# Mutating a minibinder against a putative quinol monooxygenase

The target was a putative quinol monooxygenase from an unclassified Mucilaginibacter: MEPLVLLIKFTANAGNKKEFKRLLMELFEAISKEPTFVNAILHEGVQQPDEILVYETWNETLENFLKVQMVKPYRALYEKALTALNVTRELSVYTPFASWVAEVPNRKLL

The starting design was an 85-residue minibinder: DDFDEKFRDAVEQLFKIFMNFIREIFLDYKEALKKAKHHHGDGGLSKKDRKKLFKKFIRALKNEIRYFLELLRILFRLHKRRREE

Backbone model:
């Protein structure tokens, strides 16, 4: 099964950004426990400080993601919060074709 | 065949998700109107307050439609690729 990569660019004004970051961290705490979750990295824009970029990888198809993940109750609460905070988003989907992860020489000690 | 059936099921599921999000946006708007009326007590909502709530509702609706269309385009793109393979 090919991994699913979602890139989501959020725009949250300075008045709402702190609260939105908190909500995102709560969301990813919940979804990081899902069996098909691989990883996620949350980024703040350097040139565009109102932007937050989420890079997330799932070991499942987009079709199954819609069926299983998008219907989770904690996502409904998150969607309501997005509306309340007037946060906008743009979604892009990618399929990875190569990856590298740096190995820590002392991983055997941990 | 199996690819076409899976594609149709995914589109149907996306519509169900979209309709649920749209319903929630309408419910939030109704609740906001209700709360604003109780806060004013005597006179109900001013035209200015109604316009502000309506603008927030329309913005939320537009954002959700945009998100739905992006997902739909992605589903079509993926289906096209699978048929070419």
């Amino acid at each position: 099964m090919e991994p699913l990569v979602l890139l989501i660019k959020f725009t949250a004004n300075a008045g709402n950004k702190k609260e939105f970051k908190r909500l995102l961290m709560e969301l990813f705490e919940a979804i990081s426990k899902e069996p098909t979750f691989v990883n996620a990295i949350l980024h703040e824009g350097v040139q565009q400080p109102d932007e937050i970029l989420v890079y997330e990888t799932w070991n499942e198809t987009l079709e199954n993601f819609l069926k299983v993940q998008m219907v989770k109750p904690y996502r409904a609460l998150y969607e309501k919060a997005l509306t309340a905070l007037n946060v906008t988003r743009e979604l892009s989907v990618y399929t990875p074709f190569a990856s590298w992860v740096a190995e820590v020489p002392n991983r055997k000690l941990l | 065949d199996d690819f076409d059936e899976k594609f149709r099921d995914a589109v149907e599921q996306l519509f169900k998700i979209f309709m649920n999000f749209i319903r929630e946006i309408f419910l939030d708007y109704k609740e906001a109107l209700k709360k604003a009326k109780h806060h004013h007590g005597d006179g109900g909502l001013s035209k200015k307050d109604r316009k502000k709530l309506f603008k927030k509702f329309i913005r939320a609706l537009k954002n959700e439609i945009r998100y739905f269309l992006e997902l739909l385009r992605i589903l079509f793109r993926l289906h096209k690729r699978r048929r070419e393979e």

The site spanned helices and strands of the target. Its helices supplied nonpolar L62, L66 and M70 and charged E63, K67 and E79, while a strand supplied T88 through V93. The binder faced this surface with two helices, and every mutation below was in the binder. All structures and binding outcomes were computed predictions, with nothing measured experimentally. Each candidate was compared with the working design, the best one up to that point.

## Candidate 1: E64R/L78I

Checked in silico, E64R/L78I looked like a wash and was set aside. On helix 2, E64 had formed a salt bridge with target R89 while lying near the like charge of target E79. Arginine reversed this arrangement, plausibly trading one repulsion for another. I78 touched target L62 as leucine had.

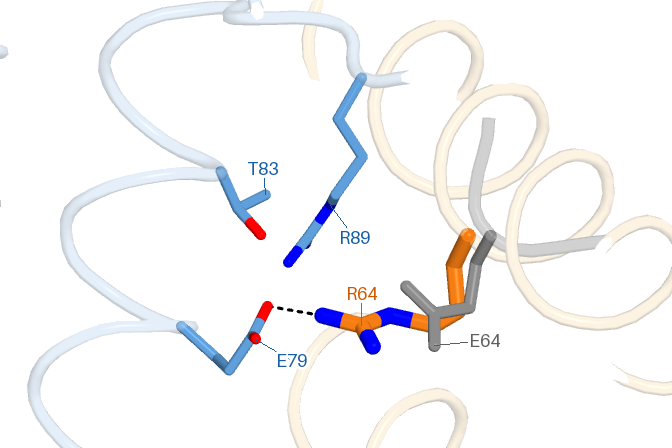
E64R beside target E79, T83 and R89, with the old side chain gray, the new one orange and target residues blue. Only one of the repeated predictions is pictured each time, with dashes for its possible hydrogen bonds; the discussion ignores those that don't recur across predictions.

## Candidate 2: L14M/R82Q

Introduced into the working design, L14M/R82Q produced a loss in predicted binding. L14 on helix 1 had rested against target L66, and R82 on helix 2 had paired with target E63. Neutral glutamine cannot form that salt bridge, but the candidate could not be placed reliably, leaving the cause open.

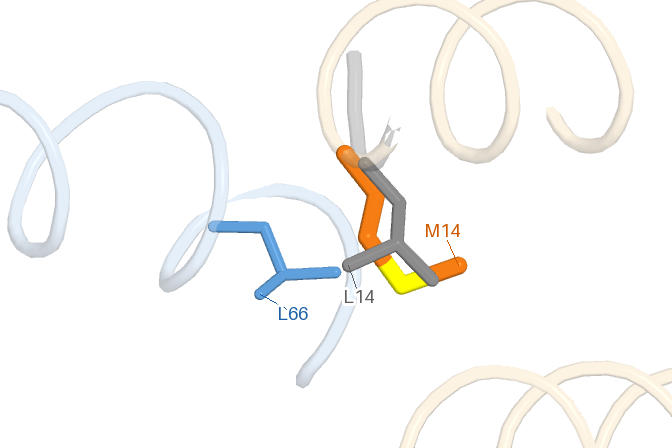
L14M beside target L66.

## Candidate 3: E24D/R82T

With E24D/R82T, the binder's modelled hold loosened. Aspartate shortened the helix 1 side chain that had reached target K80, and threonine removed the charge facing target E63. No dependable pose emerged, although a second loss involving binder R82 suggested that its salt bridge mattered.

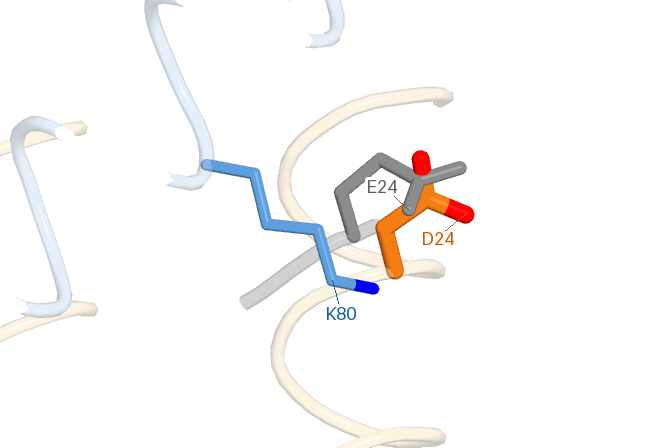
E24D beside target K80.

## Candidate 4: Q13K/L75Y

Grafting Q13K/L75Y onto the working design greatly loosened its predicted grip. Q13 on helix 1 had touched target L66 and K67, and L75 on helix 2 had nestled among target L62, E63 and L66. Lysine may have repelled target K67, or tyrosine may have been too bulky; the new geometry was too uncertain to tell.

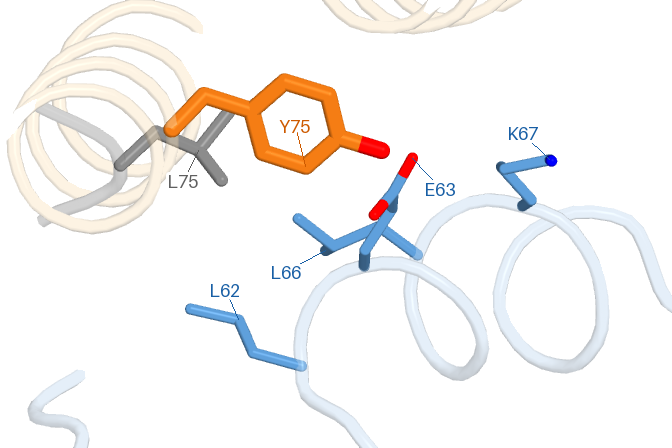
L75Y beside target L62, E63, L66 and K67.

## Candidate 5: A10E/I17R

In predicted binding, A10E/I17R was inferior to the working design. On helix 1, A10 had lain against target E63, and I17 against target L66 and M70. The new placement was unreliable, but an acid beside an acid and a charge against nonpolar side chains were both plausible penalties.

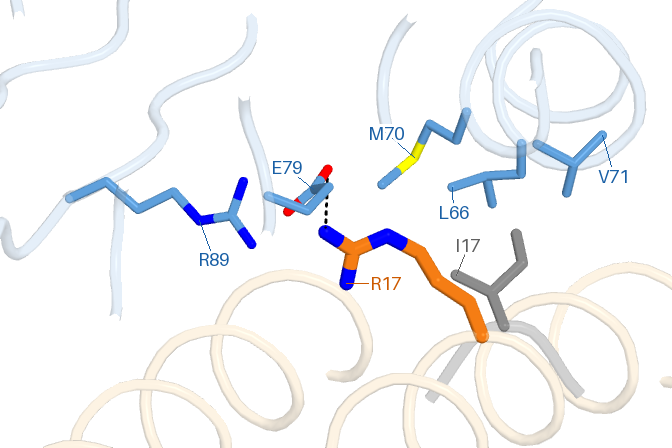
I17R beside target L66, M70, V71, E79 and R89.

## Candidate 6: L71S/L75N

Checked in silico, L71S/L75N looked like a large downgrade. On helix 2, L71 had covered target L91, and L75 had met target L62, E63 and L66. Smaller, polar side chains probably gave up hydrophobic packing, though there was no trustworthy pose to confirm it.

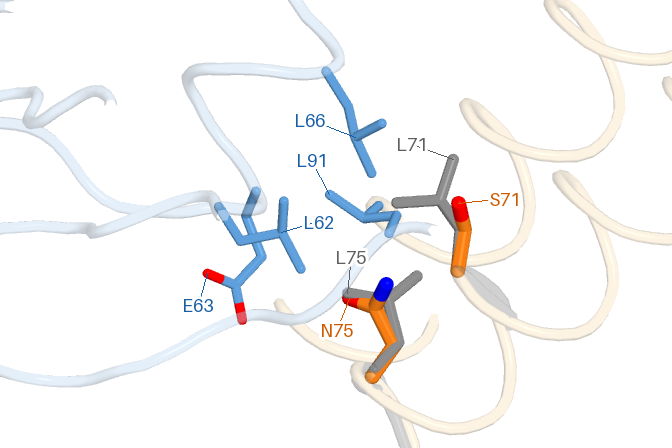
L71S/L75N laid onto the earlier design's pose, beside target L62, E63, L66 and L91.

## Candidate 7: K56I/I74M

Introduced into the working design, K56I/I74M produced no net change in computed binding. On helix 2, I56 lost the lysine's hydrogen bond to the backbone of target A84. I74 had touched target L62, L91 and V93, whereas methionine kept only V93. Binder L71 gained contact with target L66, perhaps compensating.

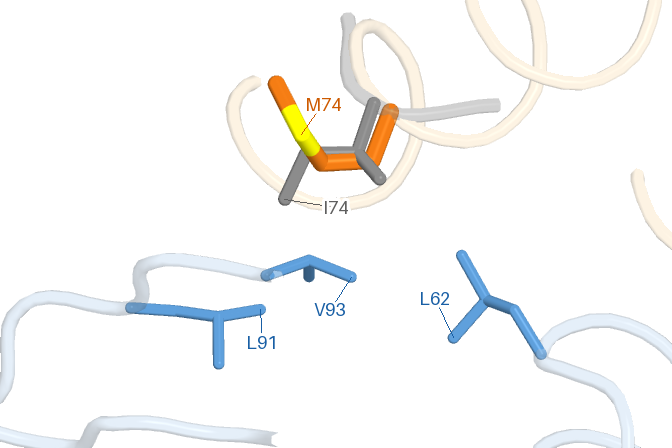
I74M beside target L62, L91 and V93.

## Candidate 8: K56E/I74E

With K56E/I74E, the predicted hold was essentially unchanged. The hydrogen bond to target A84 again disappeared and E74 touched only target V93, while binder L71 reached target M70. Tolerance of a charged replacement suggested that the broader packing of I74 was dispensable.

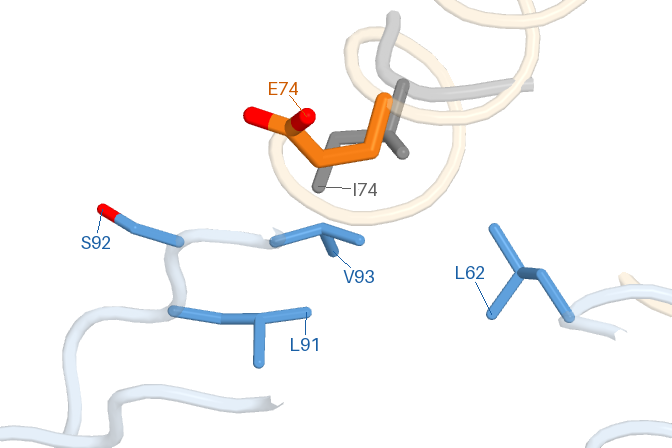
I74E beside target L62, L91, S92 and V93.

## Candidate 9: I17V/E64F

Grafting on I17V/E64F loosened the modelled grip. Valine offered less surface to target L66 and M70, and phenylalanine could not keep the salt bridge to target R89. Without a well-defined complex, either could have been responsible. The starting sequence remained the working design.

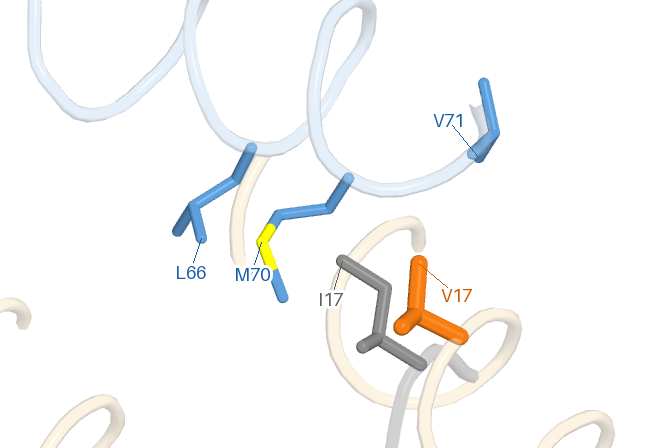
I17V beside target L66, M70 and V71.

## Candidate 10: A10G/I17L

In predicted binding, A10G/I17L was superior, and it became the working design. Where alanine had pressed on target E63, G10 only grazed target E63 and L66. L17 still met target L66 and M70, perhaps fitting better because leucine branches farther from the backbone. Binder E70 gained contact with target L91, while binder E64 lost its bridge to target R89. Neither mutation could be credited alone.

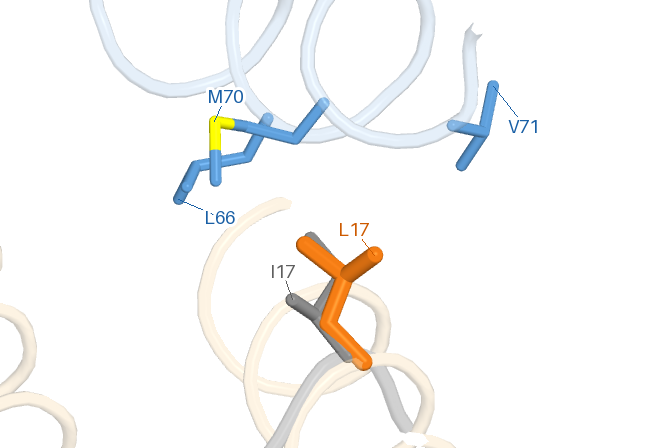
I17L beside target L66, M70 and V71.

## Candidate 11: L17M/E70H

Checked in silico, L17M/E70H looked like a downgrade. M17 retained target L66 and M70, and H70 on helix 2 retained both packing and a backbone hydrogen bond with target L91. Binder I74 lost target L62, but the contacts offered no clear explanation.

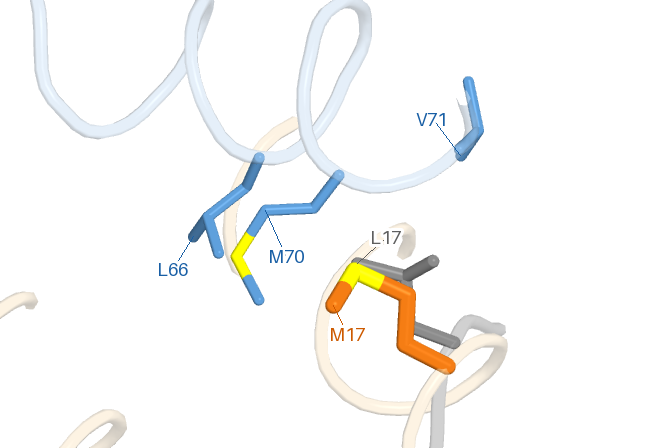
L17M beside target L66, M70 and V71.

## Candidate 12: R23A/I74A

Introduced into the working design, R23A/I74A produced a large gain in predicted binding and was carried forward. Position 23 on helix 1 had no stable target contact before or after. A74 kept target V93 but gave up target L62 and L91, while binder N63 settled against target T88. A smaller residue may have let helix 2 sit better along the strand, although a contribution from R23A could not be excluded.

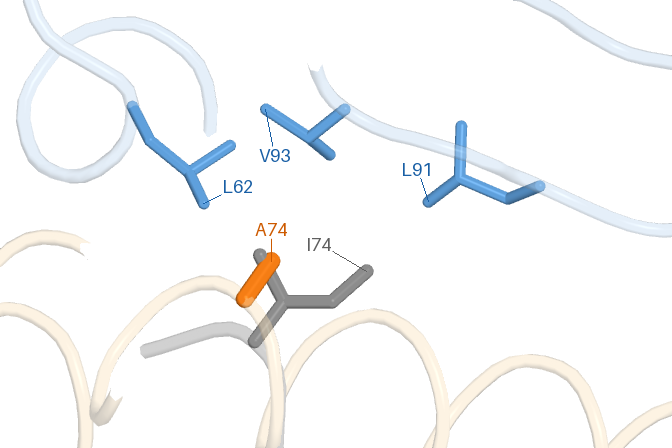
I74A beside target L62, L91 and V93.

## Candidate 13: Q13S/Y67D

With Q13S/Y67D, the computed hold stayed about the same, and the pair was not kept. S13 preserved contact with target L66 and K67. On helix 2, D67 touched target R89 and L91 as tyrosine had, adding a salt bridge to the arginine. Changes elsewhere may have balanced out: binder D9 paired with target K67, while binder F21 and E24 lost target E79 and K80, respectively.

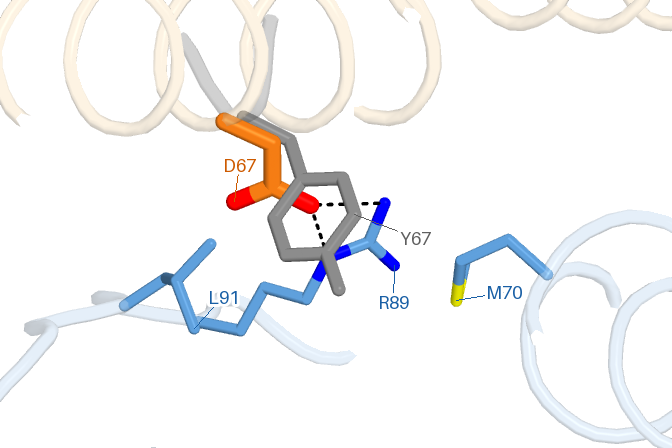
Y67D beside target M70, R89 and L91.

## Candidate 14: Q13S/E70N

Grafting on Q13S/E70N left the predicted grip about unchanged. S13 again kept the glutamine's partners. E70 had lain against target E90 and L91 and bonded to the latter's backbone, whereas N70 merely brushed that leucine. New contact between binder Y67 and target M70 possibly offset this.

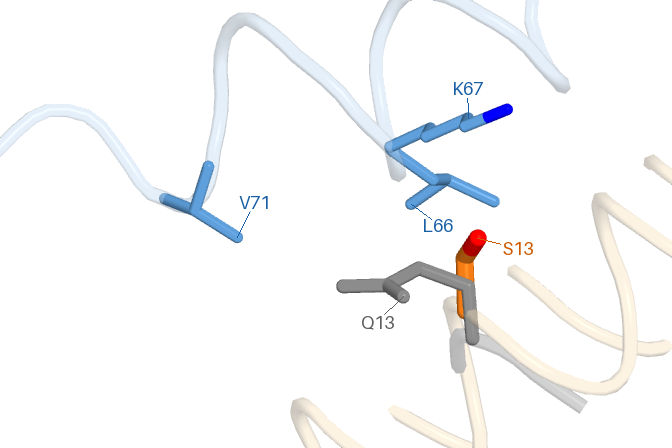
Q13S beside target L66, K67 and V71.

## Candidate 15: Y67D/E70N

In modelled binding, Y67D/E70N was inferior to the working design. D67 formed a salt bridge with target R89, and N70 kept the backbone hydrogen bond, but neither packed against target L91. Binder L71 also lost target L66. Each mutation had been tolerated alongside Q13S, so uncovering target L91 from both positions may have been too costly.

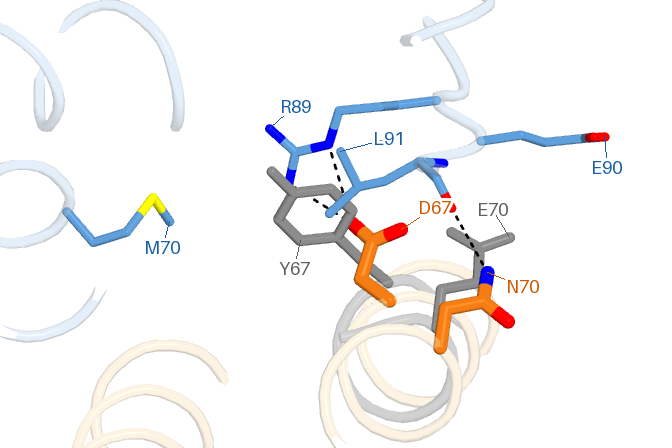
Y67D/E70N beside target M70, R89, E90 and L91.

## Candidate 16: E70K/L71F

Checked in silico, E70K/L71F looked like an upgrade and joined the working design. Lysine replaced an acid beside target E90 and formed a salt bridge with it, preserving both interactions with target L91. L71 had touched target L66 and L91, and the larger phenylalanine also reached target L62 and M70. Binder K56 and R59 gained hydrogen bonds to target T83 and N86, respectively. Charge pairing, wider packing or both could have helped.

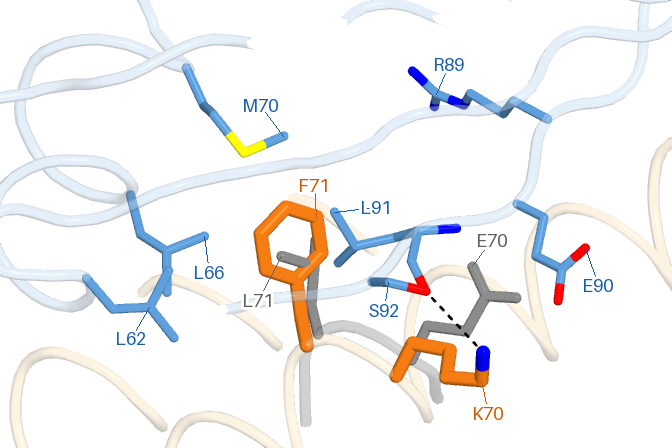
E70K/L71F beside target L62, L66, M70, E90 and L91.

## Candidate 17: L27A/K37R

Introduced into the working design, L27A/K37R produced no net change in expected binding and was set aside. Neither helix 1 position engaged the target consistently, before or after mutation.

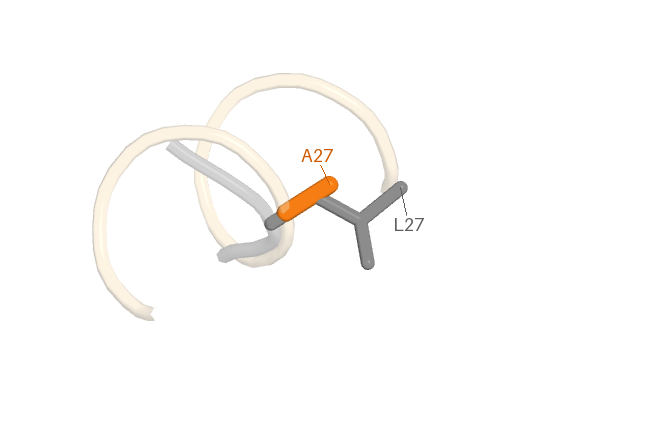
L27A, with no target residue near enough to draw.

## Candidate 18: K6M/Y67D

With K6M/Y67D, the predicted hold loosened. M6 on helix 1 leaned on target E63, which lysine had only skimmed. D67 paired with target R89 and still touched target L91, but lay near acidic target E79, and binder F71 lost target M70. Repulsion and reduced aromatic packing may have outweighed the gains.

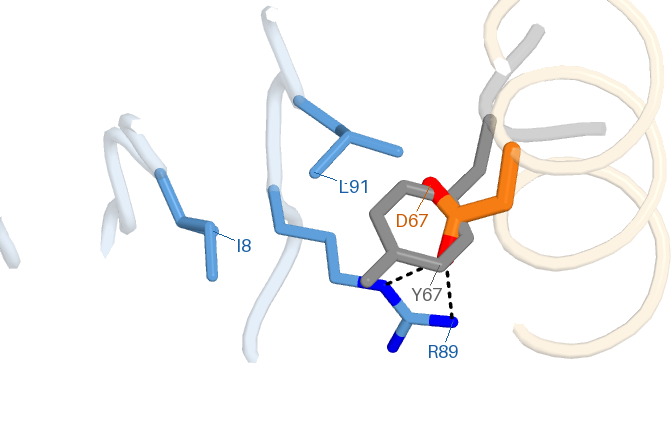
Y67D beside target I8, R89 and L91.

## Candidate 19: K70V/L78F

In computed binding, K70V/L78F was inferior to the working design. V70 still touched target L91 but lost the hydrogen bond to its backbone and the salt bridge to target E90. F78 extended beyond target L62 to target L4, V93 and T95, while binder N63 and R81 lost hydrogen bonds to target R89 and T95. The added packing apparently did not repay the lost polar interactions.

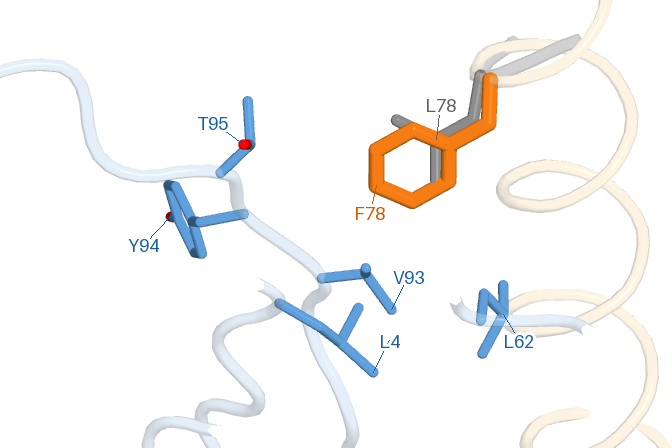
L78F beside target L4, L62, V93, Y94 and T95.

## The resulting design: A10G/I17L/R23A/E70K/L71F/I74A

The best design combined candidates 10, 12 and 16 and was predicted to bind far better than the start: DDFDEKFRDGVEQLFKLFMNFIAEIFLDYKEALKKAKHHHGDGGLSKKDRKKLFKKFIRALKNEIRYFLKFLRALFRLHKRRREE

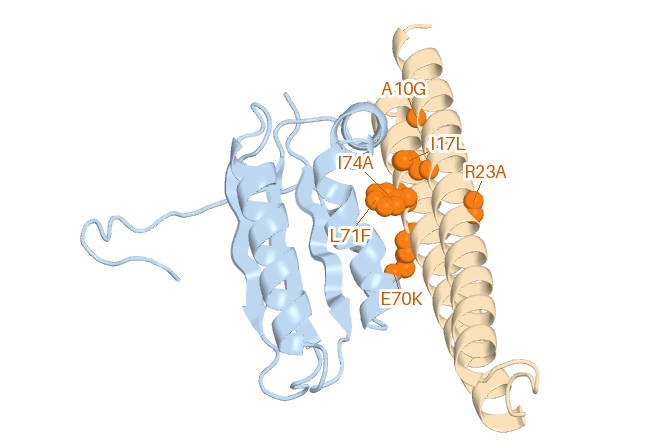
The whole final complex, with the target pale blue, the binder pale orange and side chains that differ from the start as orange spheres.

## What this target wants from a binder

The predictions favored a hydrophobic center over target L62, L66, M70 and L91, supplied by binder L14, L17, Y67, F71, L75 and L78. Leucine at 17, an aromatic ring at 71 and a small residue at 74, facing target V93, each belonged to an improving pair, though none was tested alone.

Around that center, the favored design matched charges: binder K70 with target E90, binder E64 with target R89, and binder R82 with target E63. Binder K56, R59, N63 and K70 also hydrogen-bonded to the target backbone between T83 and L91.

The predictions disfavored pairs that put small polar residues at binder positions 71 and 75, tyrosine at 75, or arginine, valine or methionine at 17, as well as pairs that removed the positive charge at 70 or 82. Aspartate in place of binder Y67 never accompanied an improvement despite its added salt bridge, so the fit of the whole interface appeared to matter more than any extra contact.